The target is dUTP diphosphatase from Mycoplasmoides.

Target sequence: MSKIITWDLSPLLIEQSKLDLYIHTKKNTNYQITWHQRLVALFVELNELANETKCFKYWSNNKKIDLTKVLEEYIDSLHFCLSLILYYQLPSQISFQLVEKLDDSQLSEKFLELNLSLQKTTCATTFNSWLQKFLELSYQLGFDQKKVFDKYYEKCQINFSRQDNNY

Starting nanobody, numbered sequentially rather than by an antibody scheme: EVQLVESGGGLVQPGGSLRLSCAASDYISNVISTGWYRQAPGKGREFVAAILGTGTTLYADSVKGRFTISRDNSKNTVYLQMNSLRAEDTAVYYCAASVLDGTFRQYWGQGTQVTVSS

Predicted complex (target, then binder):
Amino acid sequence: MSKIITWDLSPLLIEQSKLDLYIHTKKNTNYQITWHQRLVALFVELNELANETKCFKYWSNNKKIDLTKVLEEYIDSLHFCLSLILYYQLPSQISFQLVEKLDDSQLSEKFLELNLSLQKTTCATTFNSWLQKFLELSYQLGFDQKKVFDKYYEKCQINFSRQDNNY
Amino acid sequence: EVQLVESGGGLVQPGGSLRLSCAASDYISNVISTGWYRQAPGKGREFVAAILGTGTTLYADSVKGRFTISRDNSKNTVYLQMNSLRAEDTAVYYCAASVLDGTFRQYWGQGTQVTVSS
């Protein structure tokens, strides 16, 4: 089972560029100054996502998974992914394998892989390869394109409002 | 390839006004934003103002109320009206446009000098 799917990130990247410009304006900064901070933030958000899936909690008999929070953390990671796409000037269309939802053990291995490979991203090409695996993760968590894009817009408006209020 | 050309710089007394222009050599489709940045000697390049494709404007705190950015789409030109100029506004002013057309790109002009001196 191997099907290639393509997402056109153009509408998300347009919104992300506007948000980034707004933040850069308010904080007097830019992509070149903050590249490493964005990468650190992506590491943090990726692991907050893993935490909300509770996939690694083999010792727990009563896991309660809040899919709304899982999606929110995925979108928090996605925000930094989109920012890095803008920084690296990567193509707005990206292709990756359409994959099935993972169980906890498989998902734990996926997060380990994502963490190890993110550490090794040093250029646009290596980040693009990592990004393909991160987008596969959407489907492995049970989120399709529409759910991800809709949630991104919702979260983008909240983030923009917080910057207006000097949050 | 699109070129941005700034004009309108010069020498002005404190309290004076200048209007900068940023003209594109060709029509630019899919523009997200066009903006102005400045760089004083020995300092980094700092944001001044931007106008989004939607018409929304953004300003650095240091220029709010004194500078106004506007766009004339018929001339492919963005303007920066600078009023109540101060010595600290002295810098080379650069125009930049951010575009998404398959990839994200920024186009930069070569700069125009603004000097505020009595």

All structures and binding effects here are computed rather than measured, and they may be mistaken.

## Round 1: T54Q + T103V

With T54Q + T103V, the modelled interaction gets stronger. In CDR2, Thr54 only grazed the target's Lys18, whereas the longer Gln54 packs against it and forms a hydrogen bond. The binder's Ile32 also gains contact with that lysine. In CDR3, Val103 brushes the target's Gln89, Leu90 and Pro91, much as threonine did. The contacts point toward Gln54, although neither mutation is tested alone. Both enter the incumbent, the best design so far.

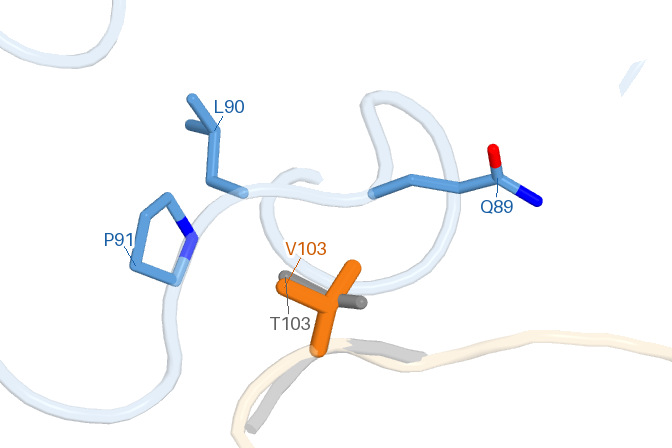
T103V near the target's Gln89, Leu90 and Pro91, with the old side chain gray, the new one orange and target residues blue. Only one of the repeated predictions is pictured each time, with dashes for its possible hydrogen bonds; the text goes by what most predictions agree on, which may be fewer bonds.

## Round 2: S33G + F104Y

S33G + F104Y falls far behind in the prediction, with no reliable binding pose. In the incumbent, Ser33 of CDR1 lightly touches the target's Leu21, and Phe104 of CDR3 packs against the target's Leu86. Glycine may loosen CDR1, and tyrosine brings a hydroxyl to a hydrophobic contact, so either could be responsible.

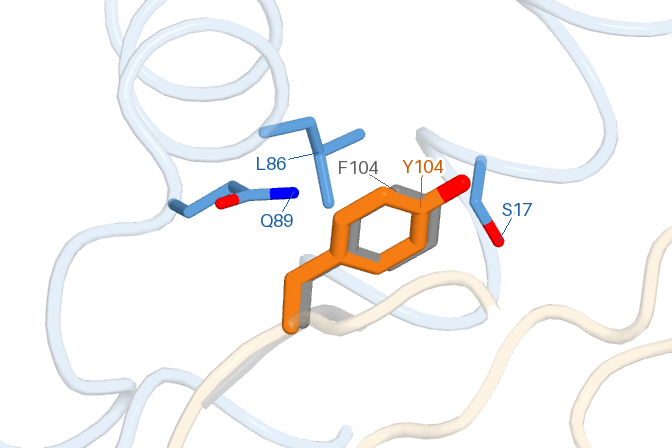
F104Y with the target's Ser17, Leu86 and Gln89.

## Round 3: L100I + F104Y

The pair L100I + F104Y is less likely to bind, by the model. Leu100 in CDR3 rests on Ser10 and Ile14 of a target helix, while isoleucine, which branches nearer the backbone, shifts to Leu13 and Ile14. Tyr104 keeps the contact with the target's Leu86. The cost may lie in the shifted packing or the added hydroxyl, and the incumbent stays.

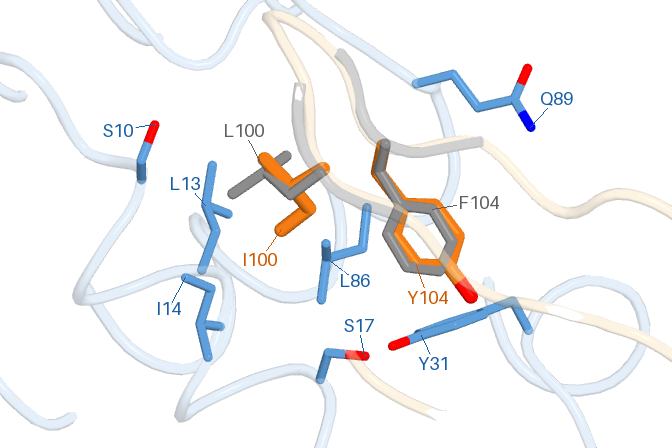
L100I + F104Y with target residues including Ser10, Leu13, Ile14 and Leu86.

## Round 4: I32L

I32L comes out behind in the prediction. Ile32 in CDR1 spans Ile14, Ser17 and Lys18 on the target helix, but leucine packs only against Ile14. These side chains are isomers, so the result suggests that shape matters here as well as hydrophobicity.

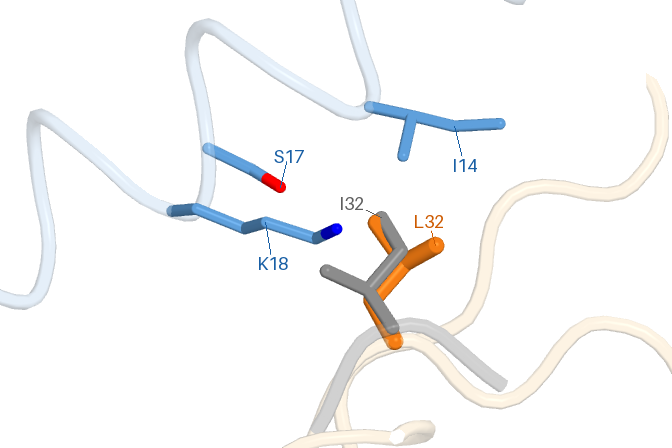
I32L with the target's Ile14, Ser17 and Lys18.

## Round 5: L52T + G102P

L52T + G102P makes the modelled interaction much weaker, and its placement becomes uncertain. Leu52 in CDR2 packed against the target's Lys18, and threonine is smaller and more polar. Gly102 in CDR3 made backbone hydrogen bonds with Ser92 in a target loop. Proline lacks an amide hydrogen and restricts the backbone, so it could disrupt that pairing, though the effects cannot be separated.

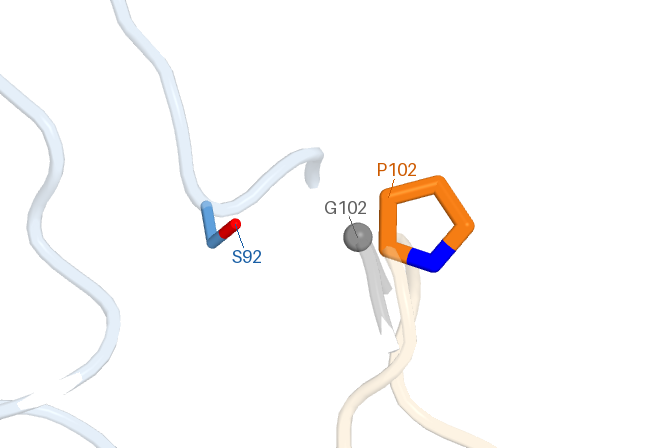
G102P, laid onto the earlier design's pose, beside the target's Ser92.

## Round 6: L100W

By the model, L100W is far less likely to bind. Leucine fitted against the target's Ser10 and Ile14, whereas the tryptophan variant finds no dependable pose. Its large, rigid indole ring is probably too bulky for this site.

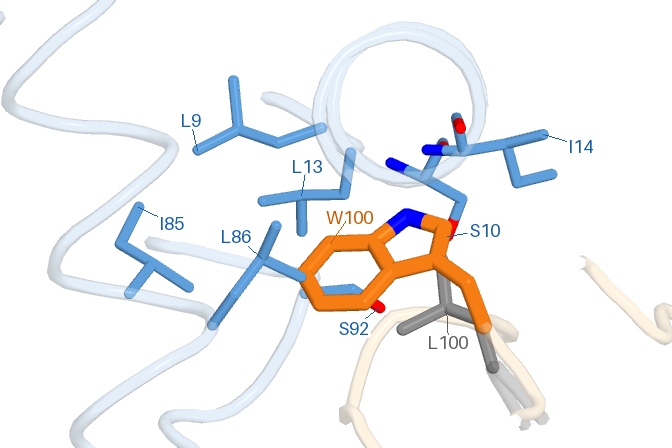
L100W, laid onto the earlier design's pose, among target residues including Ser10, Leu13, Ile14 and Leu86.

## Round 7: I32V + F104Y

The prediction puts I32V + F104Y far behind the incumbent. Valine is a carbon shorter than isoleucine and only skims the target's Ile14, Ser17 and Lys18. Tyr104 still packs against the target's Leu86. The visible loss is at position 32, but F104Y has appeared only in losing variants and may share the blame.

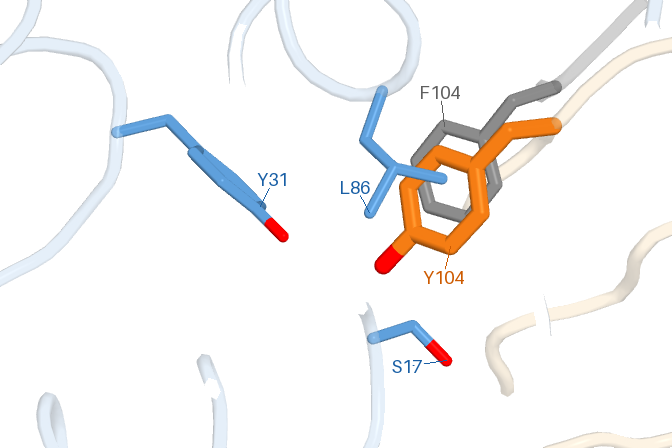
F104Y with the target's Ser17, Tyr31 and Leu86.

## Round 8: I32M + Y59F

With I32M + Y59F, the modelled interaction weakens sharply, and no trustworthy pose emerges. Flexible, unbranched methionine may not reproduce the fit of Ile32 against the target's Ile14, Ser17 and Lys18. Tyr59 in CDR2 made only glancing contact with the target's Thr25, so losing its hydroxyl seems the less likely cause.

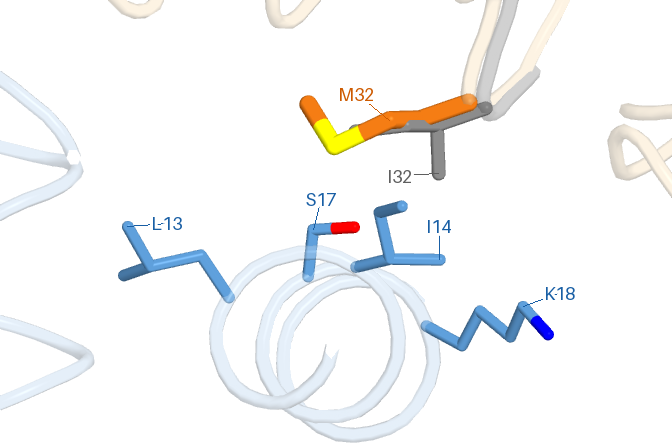
I32M with the target's Leu13, Ile14, Ser17 and Lys18.

## Round 9: I32S

I32S alone lands far behind in the prediction, without a well-defined complex. Small, polar serine presumably cannot cover the surface that isoleucine occupies across the target's Ile14, Ser17 and Lys18.

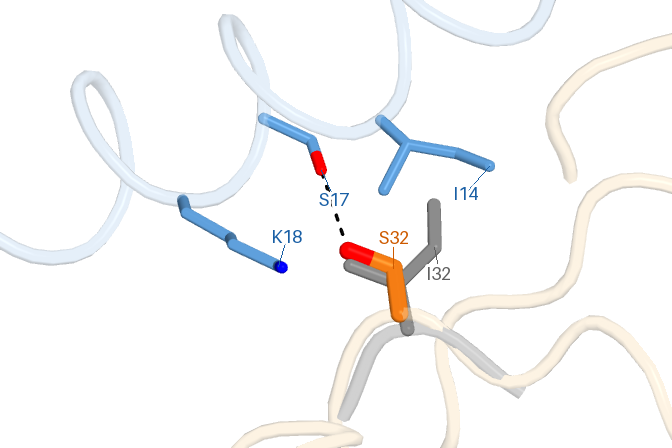
I32S beside the target's Ile14, Ser17 and Lys18.

## Round 10: F104I

F104I leaves the nanobody much less likely to bind, by the model, and with no settled pose. Isoleucine is still hydrophobic, but it probably lacks the reach and flat face that phenylalanine presents to the target's Leu86.

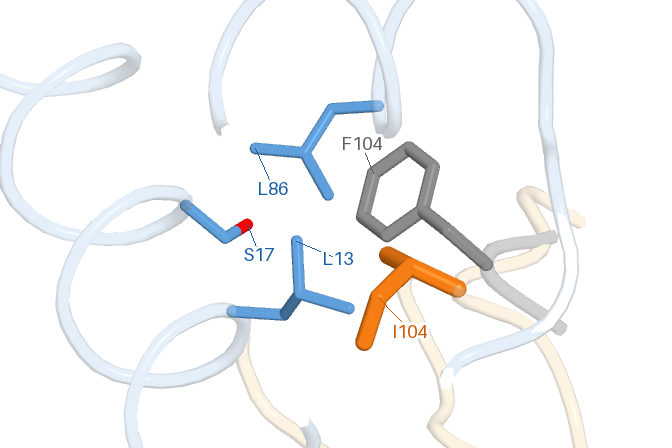
F104I with the target's Leu13, Ser17 and Leu86.

## Round 11: S33E

Under S33E, the modelled interaction gets far weaker, and the model cannot place the binder reliably. Ser33 has only marginal contact with the target's Leu21, so lost contacts explain little. A larger, charged glutamate may be hard to accommodate beside that hydrophobic residue.

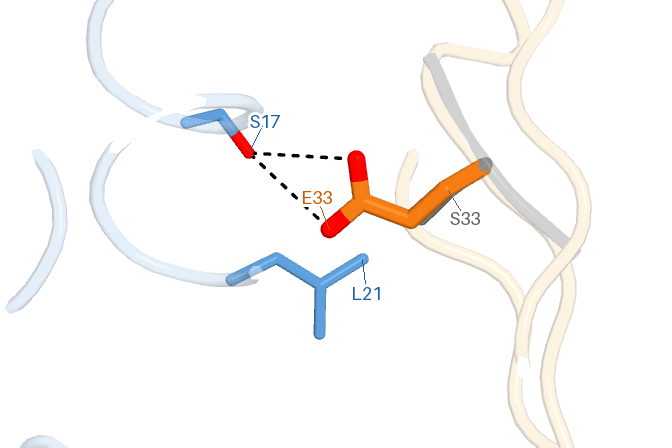
S33E with the target's Ser17 and Leu21.

## Round 12: L52I + G102Y

L52I + G102Y comes out behind in the prediction. Ile52 keeps the contact with the target's Lys18 and adds Leu21. Tyr102 preserves the backbone hydrogen bonds to the target's Ser92 and packs against Pro91, while the binder's Leu58 gains the target's Thr25. These added contacts do not explain the loss. Replacing glycine might strain CDR3, but neither mutation is isolated.

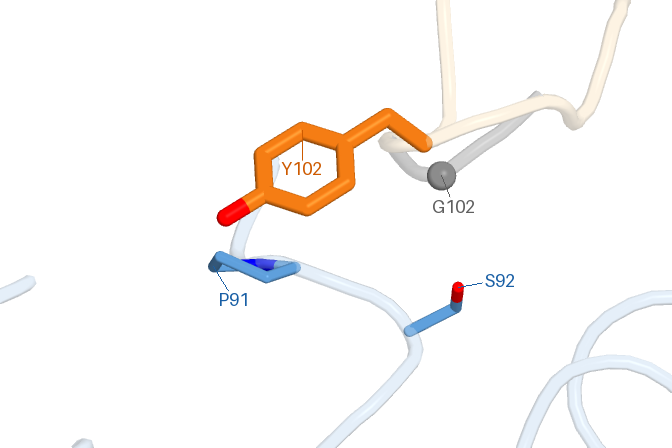
G102Y with the target's Pro91 and Ser92.

## Round 13: Y59L

Y59L leaves the modelled interaction essentially unchanged. Tyrosine's faint contact with the target's Thr25 disappears, and leucine makes no lasting contact of its own. This position appears peripheral, and the incumbent keeps Tyr59.

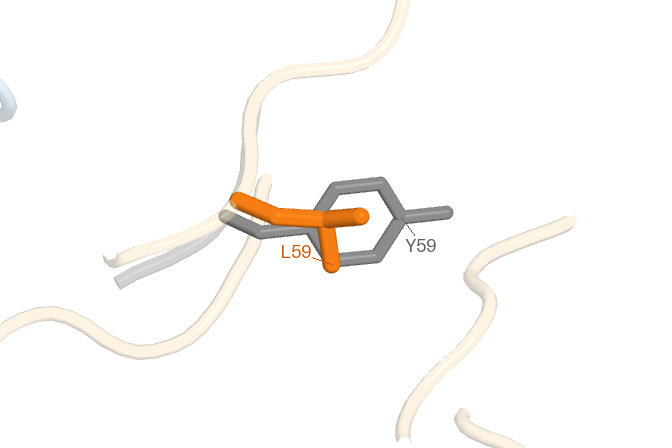
Y59L, with no target residue close enough to be drawn.

## Round 14: T56R + Q106E

T56R + Q106E comes out ahead in the prediction. Neither original residue had a persistent target contact. In CDR2, the long, positively charged Arg56 now forms a salt bridge with Asp164 on a target helix. In CDR3, Glu106 just brushes the target's Gln89. The salt bridge is the more plausible source of the gain, though it is not tested separately. Both mutations join the incumbent.

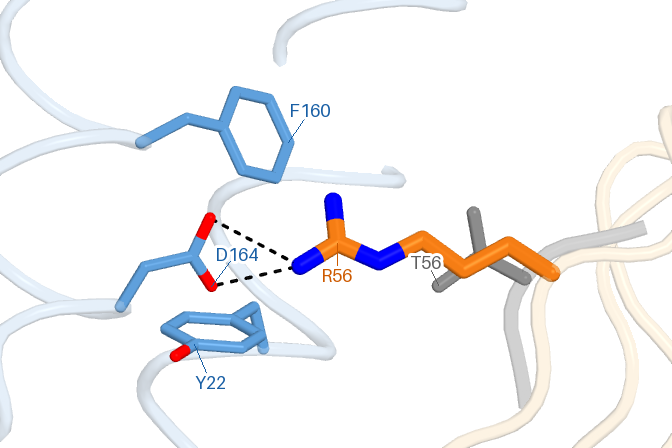
T56R with the target's Tyr22, Phe160 and Asp164.

## Round 15: I32K + F104N

By the model, I32K + F104N is far less likely to bind, and it has no credible pose. Lys32 would put a positive charge near the target's Ile14 and Lys18, where isoleucine packed. Asn104 would replace the ring against the target's Leu86 with a small polar amide. Either change could undermine the hydrophobic contact.

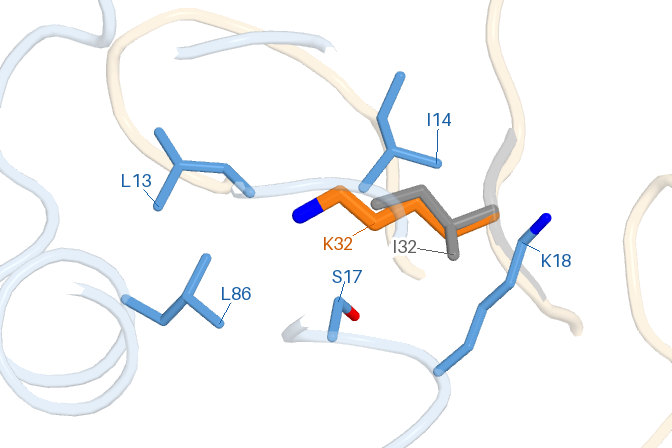
I32K, laid onto the earlier design's pose, with target residues including Ile14, Ser17 and Lys18.

## Round 16: L52V

L52V strengthens the modelled interaction and is carried forward. Valine packs against the target's Lys18 just as leucine did, so the contacts do not reveal why. A compact nonpolar side chain may fit better along the lysine's hydrocarbon stem. Threonine and isoleucine were tried only alongside mutations of Gly102, so their own effects remain unknown.

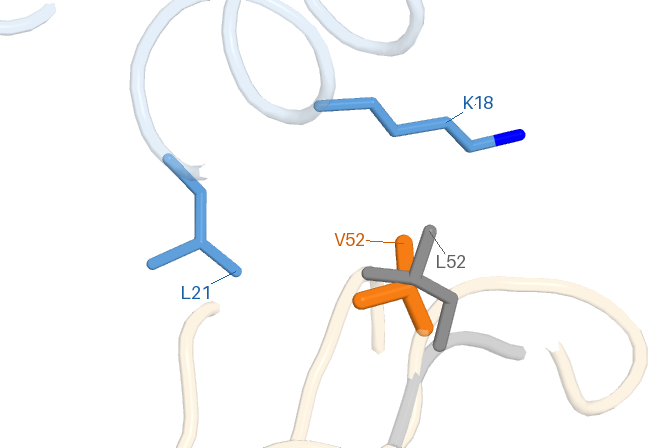
L52V with the target's Lys18 and Leu21.

## The final design

The best design carries L52V + T54Q + T56R + T103V + Q106E. It comes out far ahead of the start in the prediction, with a confidently modelled interface.

Final sequence: EVQLVESGGGLVQPGGSLRLSCAASDYISNVISTGWYRQAPGKGREFVAAIVGQGRTLYADSVKGRFTISRDNSKNTVYLQMNSLRAEDTAVYYCAASVLDGVFREYWGQGTQVTVSS

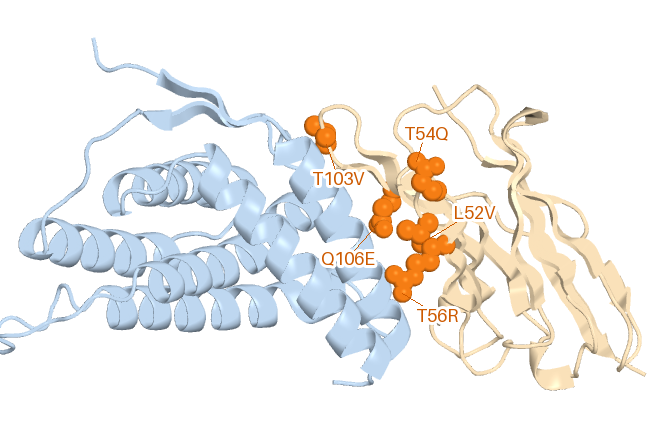
The final complex, with the target pale blue, the binder pale orange and side chains that differ from the start shown as orange spheres.

## What the target wants from a binder

The predictions favor closely fitted hydrophobic side chains along the target helix running from Ser10 to Thr25. Binder position 32 prefers isoleucine against Ile14, Ser17 and Lys18, and position 100 prefers leucine against Ser10, Leu13 and Ile14. Compact valine suits position 52, beside Lys18. Binder residues Leu58, on Leu21 and Tyr22, and Phe47, on Thr25, extend this surface but were never varied.

At the target's Leu86 and the following loop, the favored arrangement is the binder's Phe104 against Leu86, with a backbone hydrogen bond to Gln89. Binder Val103 also packs against Gln89, and Gly102 pairs with the backbone of Ser92. Elsewhere, arginine at binder position 56 complements the target's Asp164. The binder's Gln54 is retained, although its hydrogen bond to Lys18 is not among the final design's main contacts.

The predictions argue against reshaping or shrinking the binder's Ile32, adding bulk at position 100, placing glutamate at position 33 and losing the ring at position 104. Tyr104 and replacements of Gly102 also look unfavorable, though they were tested only in pairs. Added contacts alone do not guarantee stronger predicted binding.